Engineer: The starting design is a 93-residue minibinder against the cyclic AMP phosphodiesterase CpdA from Gordonia.

Target sequence: MLVVAQISDLHFRGDAEQRERILAALDYLHDRCGGSANIDALLVTGDLTDEGTADQYREAAATLTTDIPTVTLLGNHDDRTAYRHVAHPDAADPSAPVDSALLLDGLLILALDSSIPGRNDGSISDETLTWAAEQISGAGDVPVLIAFHHPPNKVGMPFMDSIAQLDPSNLEAFVRRHPRIIGLVCGHIHSPSAGMFAGIPVVTAPGVSSTLNLPFEGDDIVNDSQPAGIAFHFVDGDRLTTHFRCVR

Starting binder sequence: MSSSKRSREFEKIYRQGKQIKKEMESKYPKEAKEIKEALKKAREEKEKGGDVNEDMEELLKAFNKFLHEFGGNSDLTGEALDIVMKIAYFLKS

Predicted complex (target, then binder):
Amino acid sequence: MLVVAQISDLHFRGDAEQRERILAALDYLHDRCGGSANIDALLVTGDLTDEGTADQYREAAATLTTDIPTVTLLGNHDDRTAYRHVAHPDAADPSAPVDSALLLDGLLILALDSSIPGRNDGSISDETLTWAAEQISGAGDVPVLIAFHHPPNKVGMPFMDSIAQLDPSNLEAFVRRHPRIIGLVCGHIHSPSAGMFAGIPVVTAPGVSSTLNLPFEGDDIVNDSQPAGIAFHFVDGDRLTTHFRCVR
Amino acid sequence: MSSSKRSREFEKIYRQGKQIKKEMESKYPKEAKEIKEALKKAREEKEKGGDVNEDMEELLKAFNKFLHEFGGNSDLTGEALDIVMKIAYFLKS
Repeated sequence: MLVVAQISDLHFRGDAEQRERILAALDYLHDRCGGSANIDALLVTGDLTDEGTADQYREAAATLTTDIPTVTLLGNHDDRTAYRHVAHPDAADPSAPVDSALLLDGLLILALDSSIPGRNDGSISDETLTWAAEQISGAGDVPVLIAFHHPPNKVGMPFMDSIAQLDPSNLEAFVRRHPRIIGLVCGHIHSPSAGMFAGIPVVTAPGVSSTLNLPFEGDDIVNDSQPAGIAFHFVDGDRLTTHFRCVR
Repeated sequence: MSSSKRSREFEKIYRQGKQIKKEMESKYPKEAKEIKEALKKAREEKEKGGDVNEDMEELLKAFNKFLHEFGGNSDLTGEALDIVMKIAYFLKS
């Protein structure tokens, strides 16, 4: 059984208090959960920074130190060029989608860039889906877990549904063509949720930076009393089970 | 948050709020007017050297009201949500 931890919506902003929330989540993974001894991969599912600046990506790089194999992807607050300037300064096309793969013993993880530069809503480009198909083909007969920032499904939060993946039809066709895909994991909505898309599970992780209330949870949009959260995805062959934890 | 860091965060929120207010004016004139008044009061309090928390709470309420009435049906939903999150963070710090 493989354990994939997910943190999301970190929103690095050059602020010590926000950085302490992020460090508390990392300390939970290392001290409470045993770090790389028990966790096979860490997914950071976008909105890594609040404003997409090089300084904020340098703060993220300095803070997110871990021996857990880590995959990072971008959200609507991020900037591809600034991210690559810091993380991959020799990249040939710094504005291309930020897509990556991690092959574990028994699982392929694909992190897909759902960001649309300059927009709050998301989409998975045809370029990214072509790349993803090549990764699936090259990985043999292992199950596939896909991560991206924007959910492809409606989650019942009207504000977030209006800035999700607004036309996920190409992604739907892709998922149906690739039966080895066992689940989709996302961020963006700052709320843990479980749903379905194209016949497979979709899970959103809780936010590290903040929690957003459901429509009926009073008049406030942001919930100030919720702590940072973590998702733990257990993969056993083609079975996916997700647990959520609050960092206390 | 230090006093100088809070001041920088106030200025970011103020600029962002003015931009959203400008974009709201033609389609949401009532809501733009409420936001304009809240921004004006916050700026006046800031310039007096006062505590802007109450003014920022009123600004937050104005954006929350806009989102509750028009969220999901407005091109400004994403921008309004972003500033709400920033104001909430400012008030907590």

How does it sit?

Analyst: All the structures and outcomes here are a model's predictions, plausible but untested by experiment. Binder helices 3 and 4 cover a hydrophobic patch formed by target F159, L212, I221 and V222. Alongside it, binder K12 and K86 form salt bridges with target E51 and D50, respectively.

Engineer: The first trial combines K12I, N64S and L81I. Binder K12 pairs with target E51, N64 rests on target I221, and L81 grazes target M160, I163 and I221. True or false: these changes are predicted to favor binding.

Analyst: False; predicted binding is about the same, so the start remains the reference, our best design so far. I12 loses the salt bridge and S64 only brushes target I221, while I81 settles against target F159. The losses and the gain may cancel.

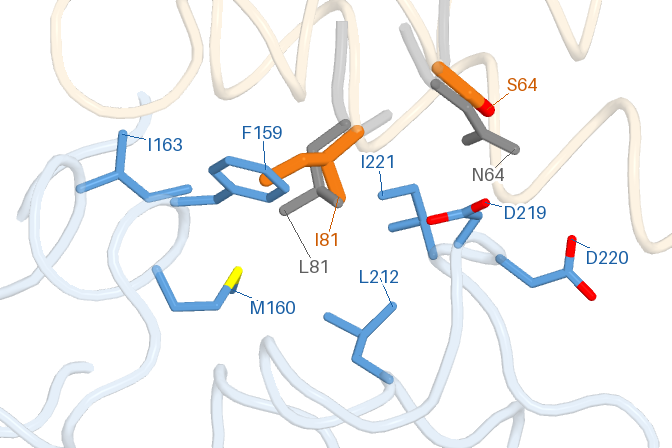
Binder L81I and N64S near target F159 and I221, with old side chains gray, new ones orange and target residues blue. Throughout, dashed lines are the polar contacts of just the one model drawn; the text counts only contacts that most of the models share.

Engineer: Next come T77Q, G78D and S93K. Binder T77 lies against target F159, G78 skims target N120 and I163, and S93 skims target E17. Is this variant predicted to retain less affinity than the reference?

Analyst: Yes, far less. The model cannot place it confidently, so there are no contacts to read. Larger polar groups at 77 and 78 may fit poorly beside the hydrophobic patch.

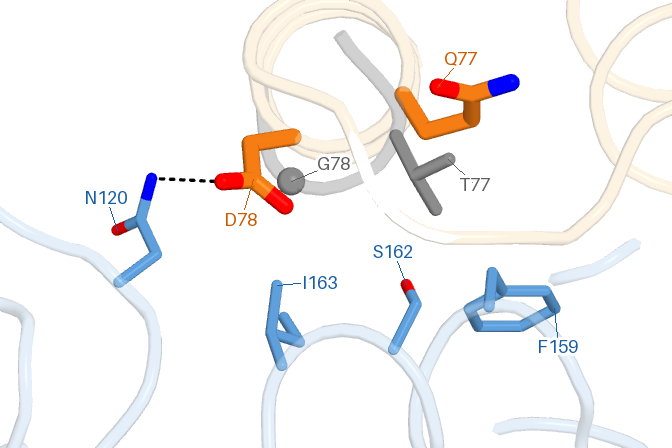
Binder G78D and T77Q with target N120, F159 and I163.

Engineer: Take S93I alone, at the binder's tip, just within reach of target E17. Is modelled binding tighter or looser?

Analyst: Neither; it is about level, and the reference stays. I93 finds no lasting partner, which suggests this position contributes little.

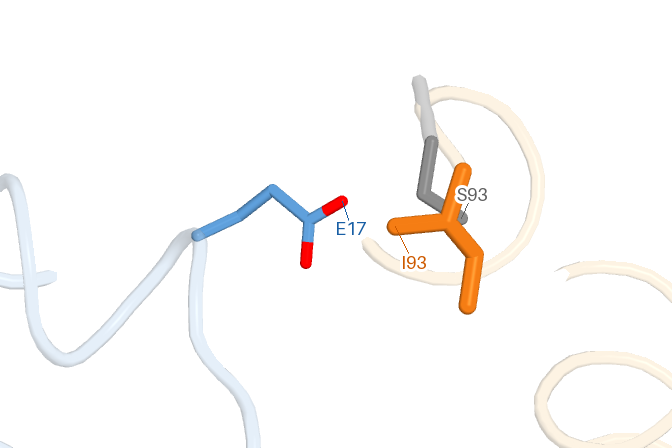
Binder S93I with target E17.

Engineer: Now K92R. Binder K92 hydrogen-bonds to the backbone of target D224 and sits near the like charge of target R21. True or false: arginine is predicted to favor binding.

Analyst: True, and this becomes the reference. R92 is still near target R21, but hydrogen-bonds to target Q18 and the backbone of S209. Binder Y89 trades target D15 for S209, and binder E9 pairs with target R13. Arginine's broad guanidinium group probably bridges this polar site better than lysine's single amine.

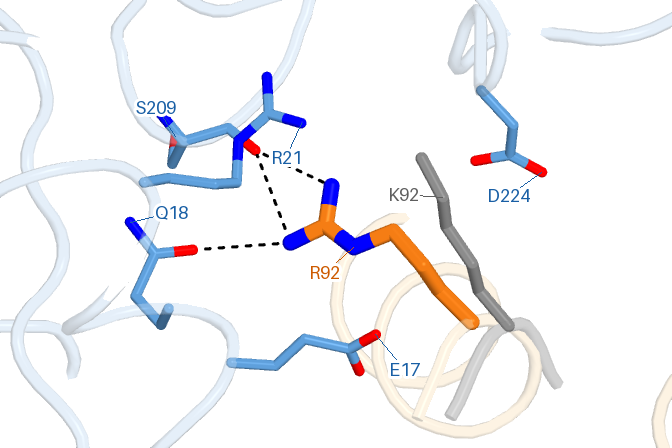
Binder K92R with target Q18, R21, S209 and D224.

Engineer: The next trial has L67F, E79D and L81R. Binder L67 lies on target F159 and I221, E79 grazes target N120, and L81 lightly meets target M160, I163 and I221. Does predicted affinity fall?

Analyst: Yes, steeply, and no reliable pose emerges. Arginine may bury a charge among hydrophobic residues, or phenylalanine may crowd them; the trial cannot separate these effects.

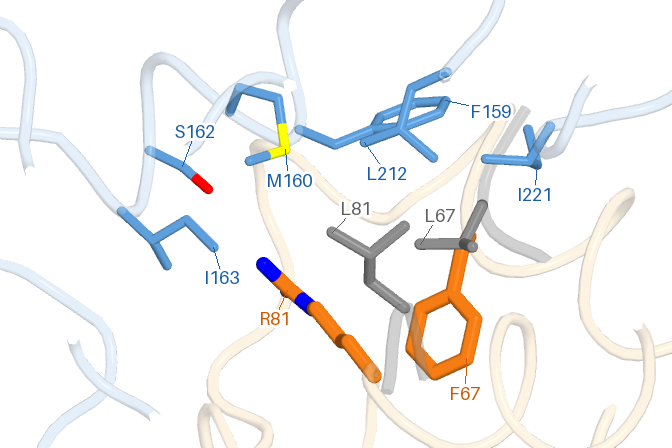
Binder L81R and L67F laid onto the earlier design's pose, near target F159, M160 and I221.

Engineer: What about R8S, I20V and A88V? Binder R8 and I20 have no regular target partners, and A88 touches target V222. Tighter or looser in the prediction?

Analyst: Tighter, and all three carry forward. V88 reaches both target V222 and D224, while S8 and V20 stay clear of the target. Valine plausibly fills spare room, though helix 1 also gains packing on target G14 and E51, so the credit is shared.

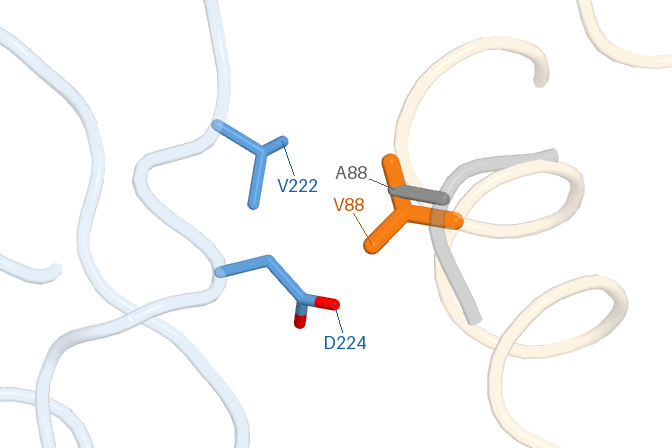
Binder A88V with target V222 and D224.

Engineer: Consider D82V. Binder D82 leans on target H77, close to the like charge of target D50. True or false: valine is expected to favor binding.

Analyst: False; expected binding is essentially unchanged, and D82 stays. V82 keeps the contact with target H77 and removes the charge, but binder K5 and L67 lose packing on target G14 and F159. Either the repulsion is minor or those losses offset its relief.

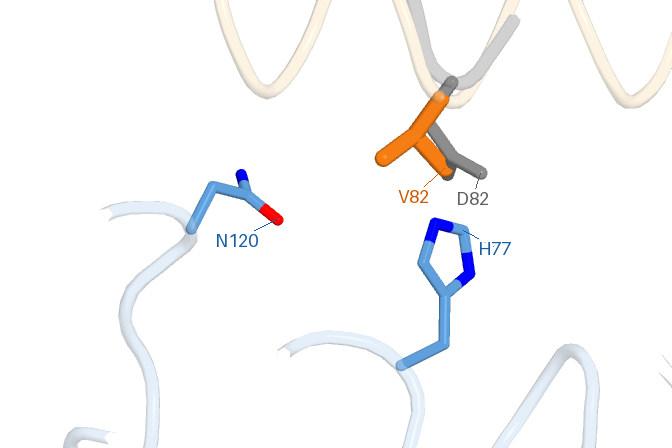
Binder D82V with target H77 and N120.

Engineer: Then A62V, G72D and V84A. Binder A62 has no stable target contact, loop residue G72 brushes target P158, F159 and S162, and V84 rests on target I221. Does the variant retain less predicted affinity?

Analyst: No, it holds more and becomes the reference. D72 packs against target P158, while V62 and A84 make no sustained target contact. Binder N64 now hydrogen-bonds to the backbone of target I221, and the backbone of binder G71 to target S162. The smaller residue at 84 may let the helices settle differently, but no change is isolated.

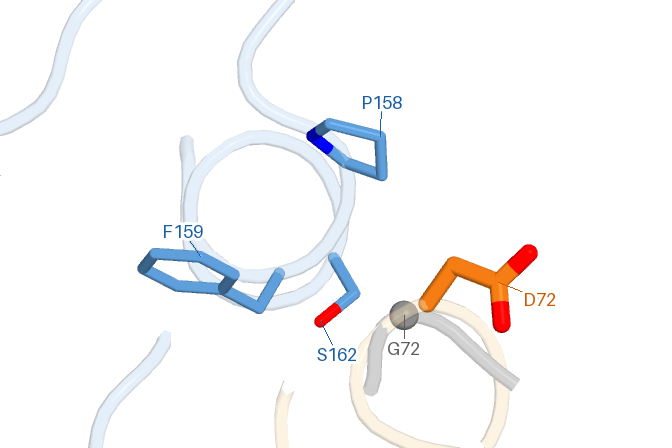
Binder G72D with target P158, F159 and S162.

Engineer: Next are K12V, H68T and G78A. Binder K12 pairs with target E51, H68 hydrogen-bonds to the backbone of target D219 and lies against I221, and G78 skims target N120 and I163. Does the model have it binding more tightly or more loosely?

Analyst: Much more loosely. V12 and T68 scarcely reach their old partners, while A78 presses on target N120 and I163. Since K12 was replaced earlier without a net cost, I suspect the lost histidine hydrogen bond or crowding at 78.

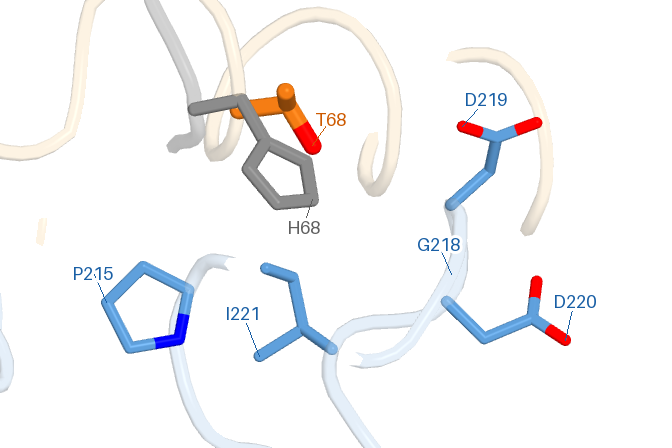
Binder H68T with target G218, D219 and I221.

Engineer: Now L67K alone, where the binder's leucine sits on target I221. True or false: lysine is predicted to favor binding.

Analyst: False; it is predicted to disfavor binding strongly, leaving no trustworthy pose. A charged amine is probably costly against this hydrophobic surface. Together with the variant containing L67F, that suggests a need for a medium-sized nonpolar side chain.

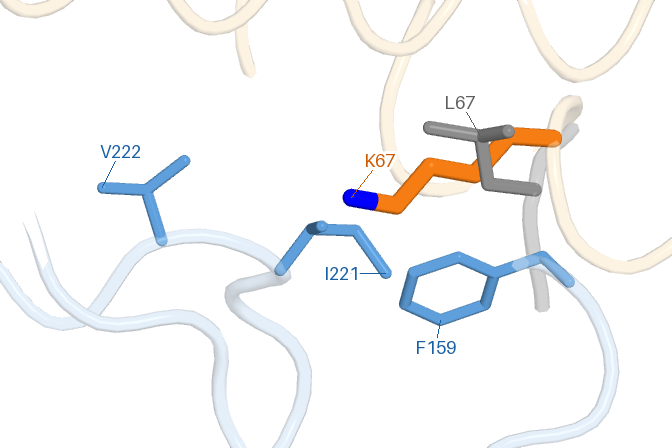
Binder L67K laid onto the earlier design's pose, near target F159, I221 and V222.

Engineer: Take K12N, N64R and V88A. Binder K12 pairs with target E51, N64 hydrogen-bonds to target D220 and the I221 backbone, and V88 covers target V222 and D224. Is less affinity expected?

Analyst: Yes, much less, and the model settles on no clear arrangement. Arginine might seem suited to target D220, but it may be too long here. Two other contacting residues change with it, so the cause is uncertain.

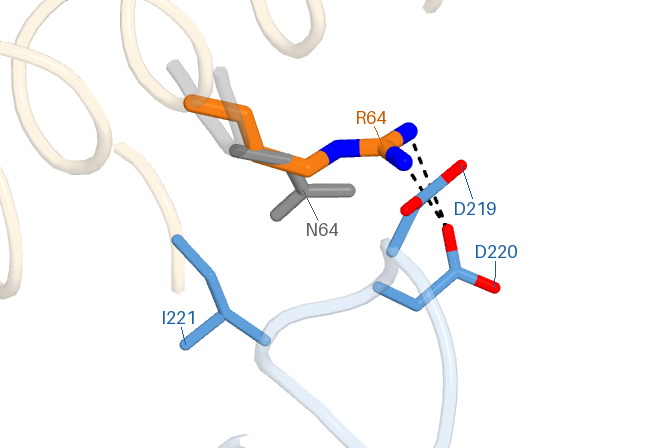
Binder N64R with target D219, D220 and I221.

Engineer: The next trial brings N73D, T77A and E79D. Binder N73 has no consistent partner, T77 lies on target F159, and E79 just reaches target N120. Is predicted binding tighter or looser?

Analyst: Tighter, making this the reference. D79 hydrogen-bonds to target N120, D73 brushes target S162, and A77 only grazes target F159 and S162. Binder S74 now rests on target S162, although D72 leaves P158. Shorter side chains may let this end of helix 4 fit more snugly. E79D also appeared in a much weaker variant, so its company evidently matters.

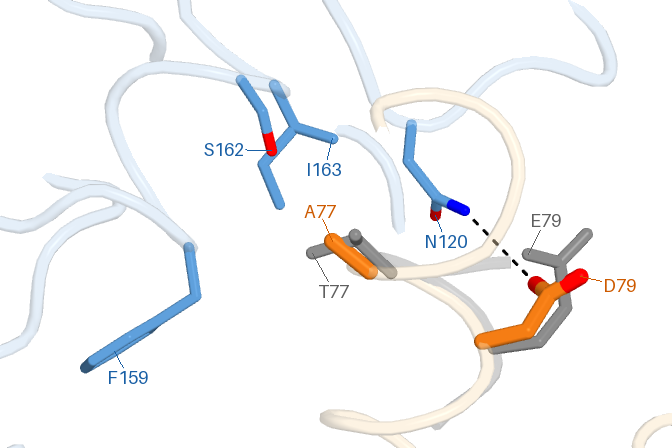
Binder T77A and E79D with target N120, F159 and S162.

Engineer: Consider N64F, where the binder's asparagine hydrogen-bonds to target D220 and the I221 backbone. True or false: the change is predicted to favor binding.

Analyst: False; it is predicted to disfavor it. F64 spreads over target D220, I221 and V222 but cannot make those hydrogen bonds, and binder Y89 loses target S210. Extra packing apparently does not repay the loss. A compact polar residue seems to suit this spot, which fits the earlier tolerance of serine.

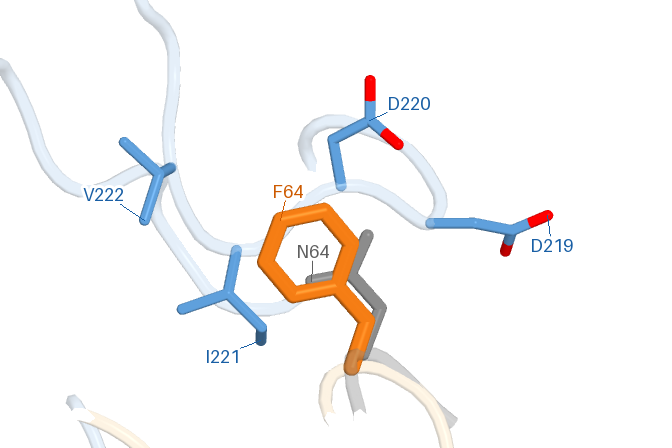
Binder N64F with target D220, I221 and V222.

Engineer: Now K12Y, D73E and L81Y. Binder K12 pairs with target E51, D73 brushes target S162, and L81 nestles against target M160 and L212. Does modelled affinity drop?

Analyst: Yes, sharply. Y12 and E73 have no lasting target contacts. Y81 adds packing on target F159, but binder N64 and H68 lose hydrogen bonds to the backbone of target I221 and G218, respectively. The bulky ring may wedge helix 3 away from that loop.

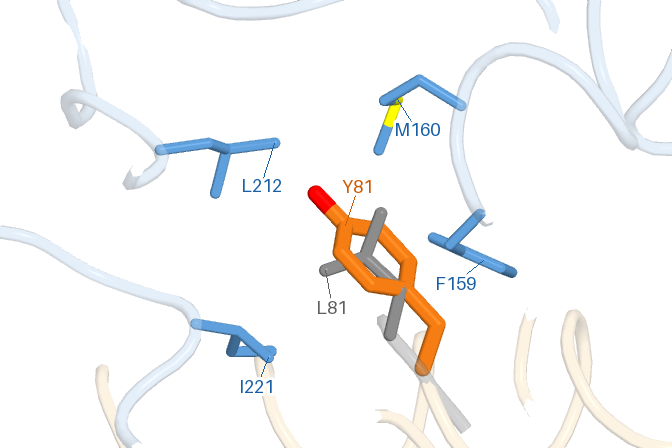
Binder L81Y with target F159, M160, L212 and I221.

Engineer: What about D73S, A77V and G78D? Binder D73 lightly touches target S162, A77 target F159 and S162, and G78 target N120 and I163. Tighter or looser, as computed?

Analyst: Far looser. S73 loses its contact, V77 packs on target F159, and D78 meets target I163 and hydrogen-bonds to N120. Meanwhile binder S74, D79 and D82 lose their hold on target S162, N120 and H77. Added bulk at 77 and 78 probably displaces neighboring contacts.

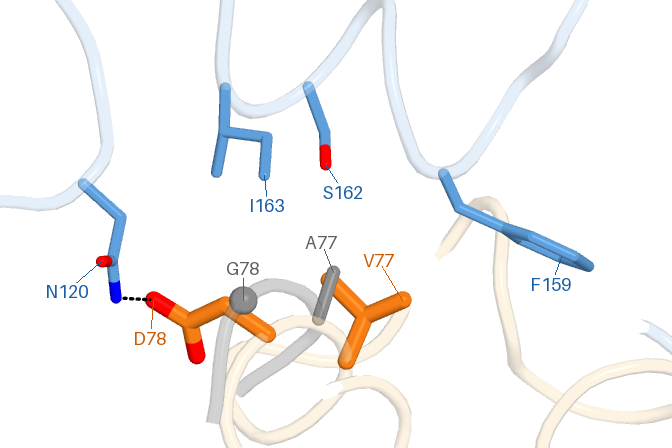
Binder G78D and A77V with target N120, F159 and I163.

Engineer: Take R92A. Binder R92 now touches target E17, hydrogen-bonds to target Q18 and the S209 backbone, and pairs with target D224, still near R21. True or false: alanine is predicted to favor binding.

Analyst: False; predicted binding weakens, and R92 stays. A92 hardly reaches target E17 and D224, and binder E9 loses its salt bridge to target R13. Arginine's polar network apparently outweighs any repulsion from target R21.

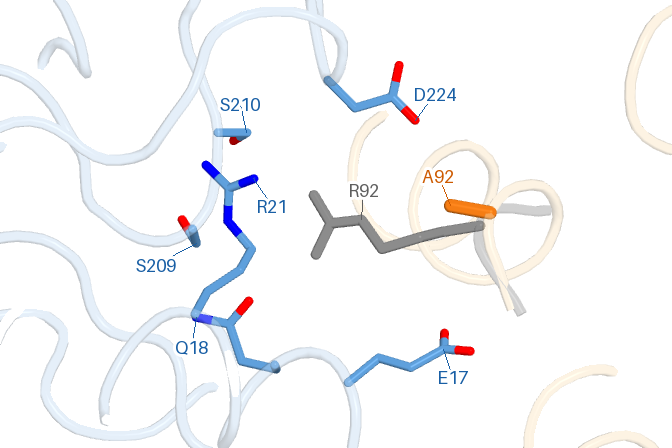
Binder R92A with target E17, Q18, S209 and D224.

Engineer: Which design is best overall?

Analyst: The one carrying R8S, I20V, A62V, G72D, N73D, T77A, E79D, V84A, A88V and K92R. It is predicted to bind far better than the start, with a confidently modelled interface.

Final binder sequence: MSSSKRSSEFEKIYRQGKQVKKEMESKYPKEAKEIKEALKKAREEKEKGGDVNEDMEELLKVFNKFLHEFGDDSDLAGDALDIAMKIVYFLRS

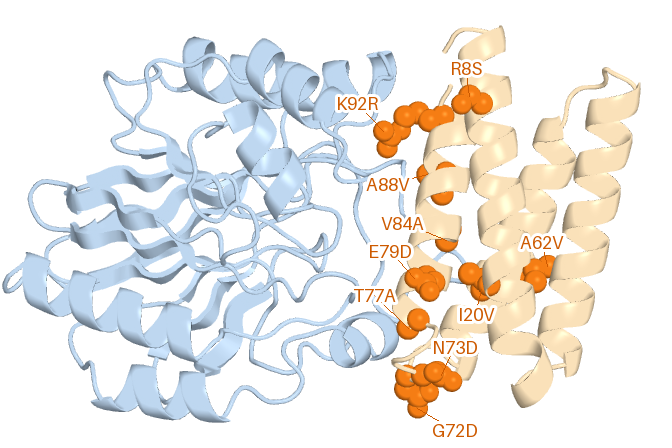
The final complex, with the target pale blue, the binder pale orange and side chains that differ from the start as orange spheres.

Engineer: So what does this target want from a binder?

Analyst: The predictions favor medium-sized aliphatic residues on its hydrophobic patch: binder L67 on target I221, L81 on target M160 and L212, and V88 on target V222. Around these they favor well-placed polar groups: binder N64 and H68 along the target's G218 to I221 loop, D79 at target N120, and R92 among target Q18, S209 and D224. The best design also keeps binder Y89 at target S209 and S210, and salt bridges from binder E9, K12 and K86 to target R13, E51 and D50, though none is changed alone.

The clearest things to avoid, from single changes, are lysine at binder position 67, phenylalanine at 64 and alanine at 92. Combined changes also caution against large residues at 81, and favor a small residue at 77 with glycine at 78. Extra packing is a poor predicted bargain when it costs neighboring hydrogen bonds.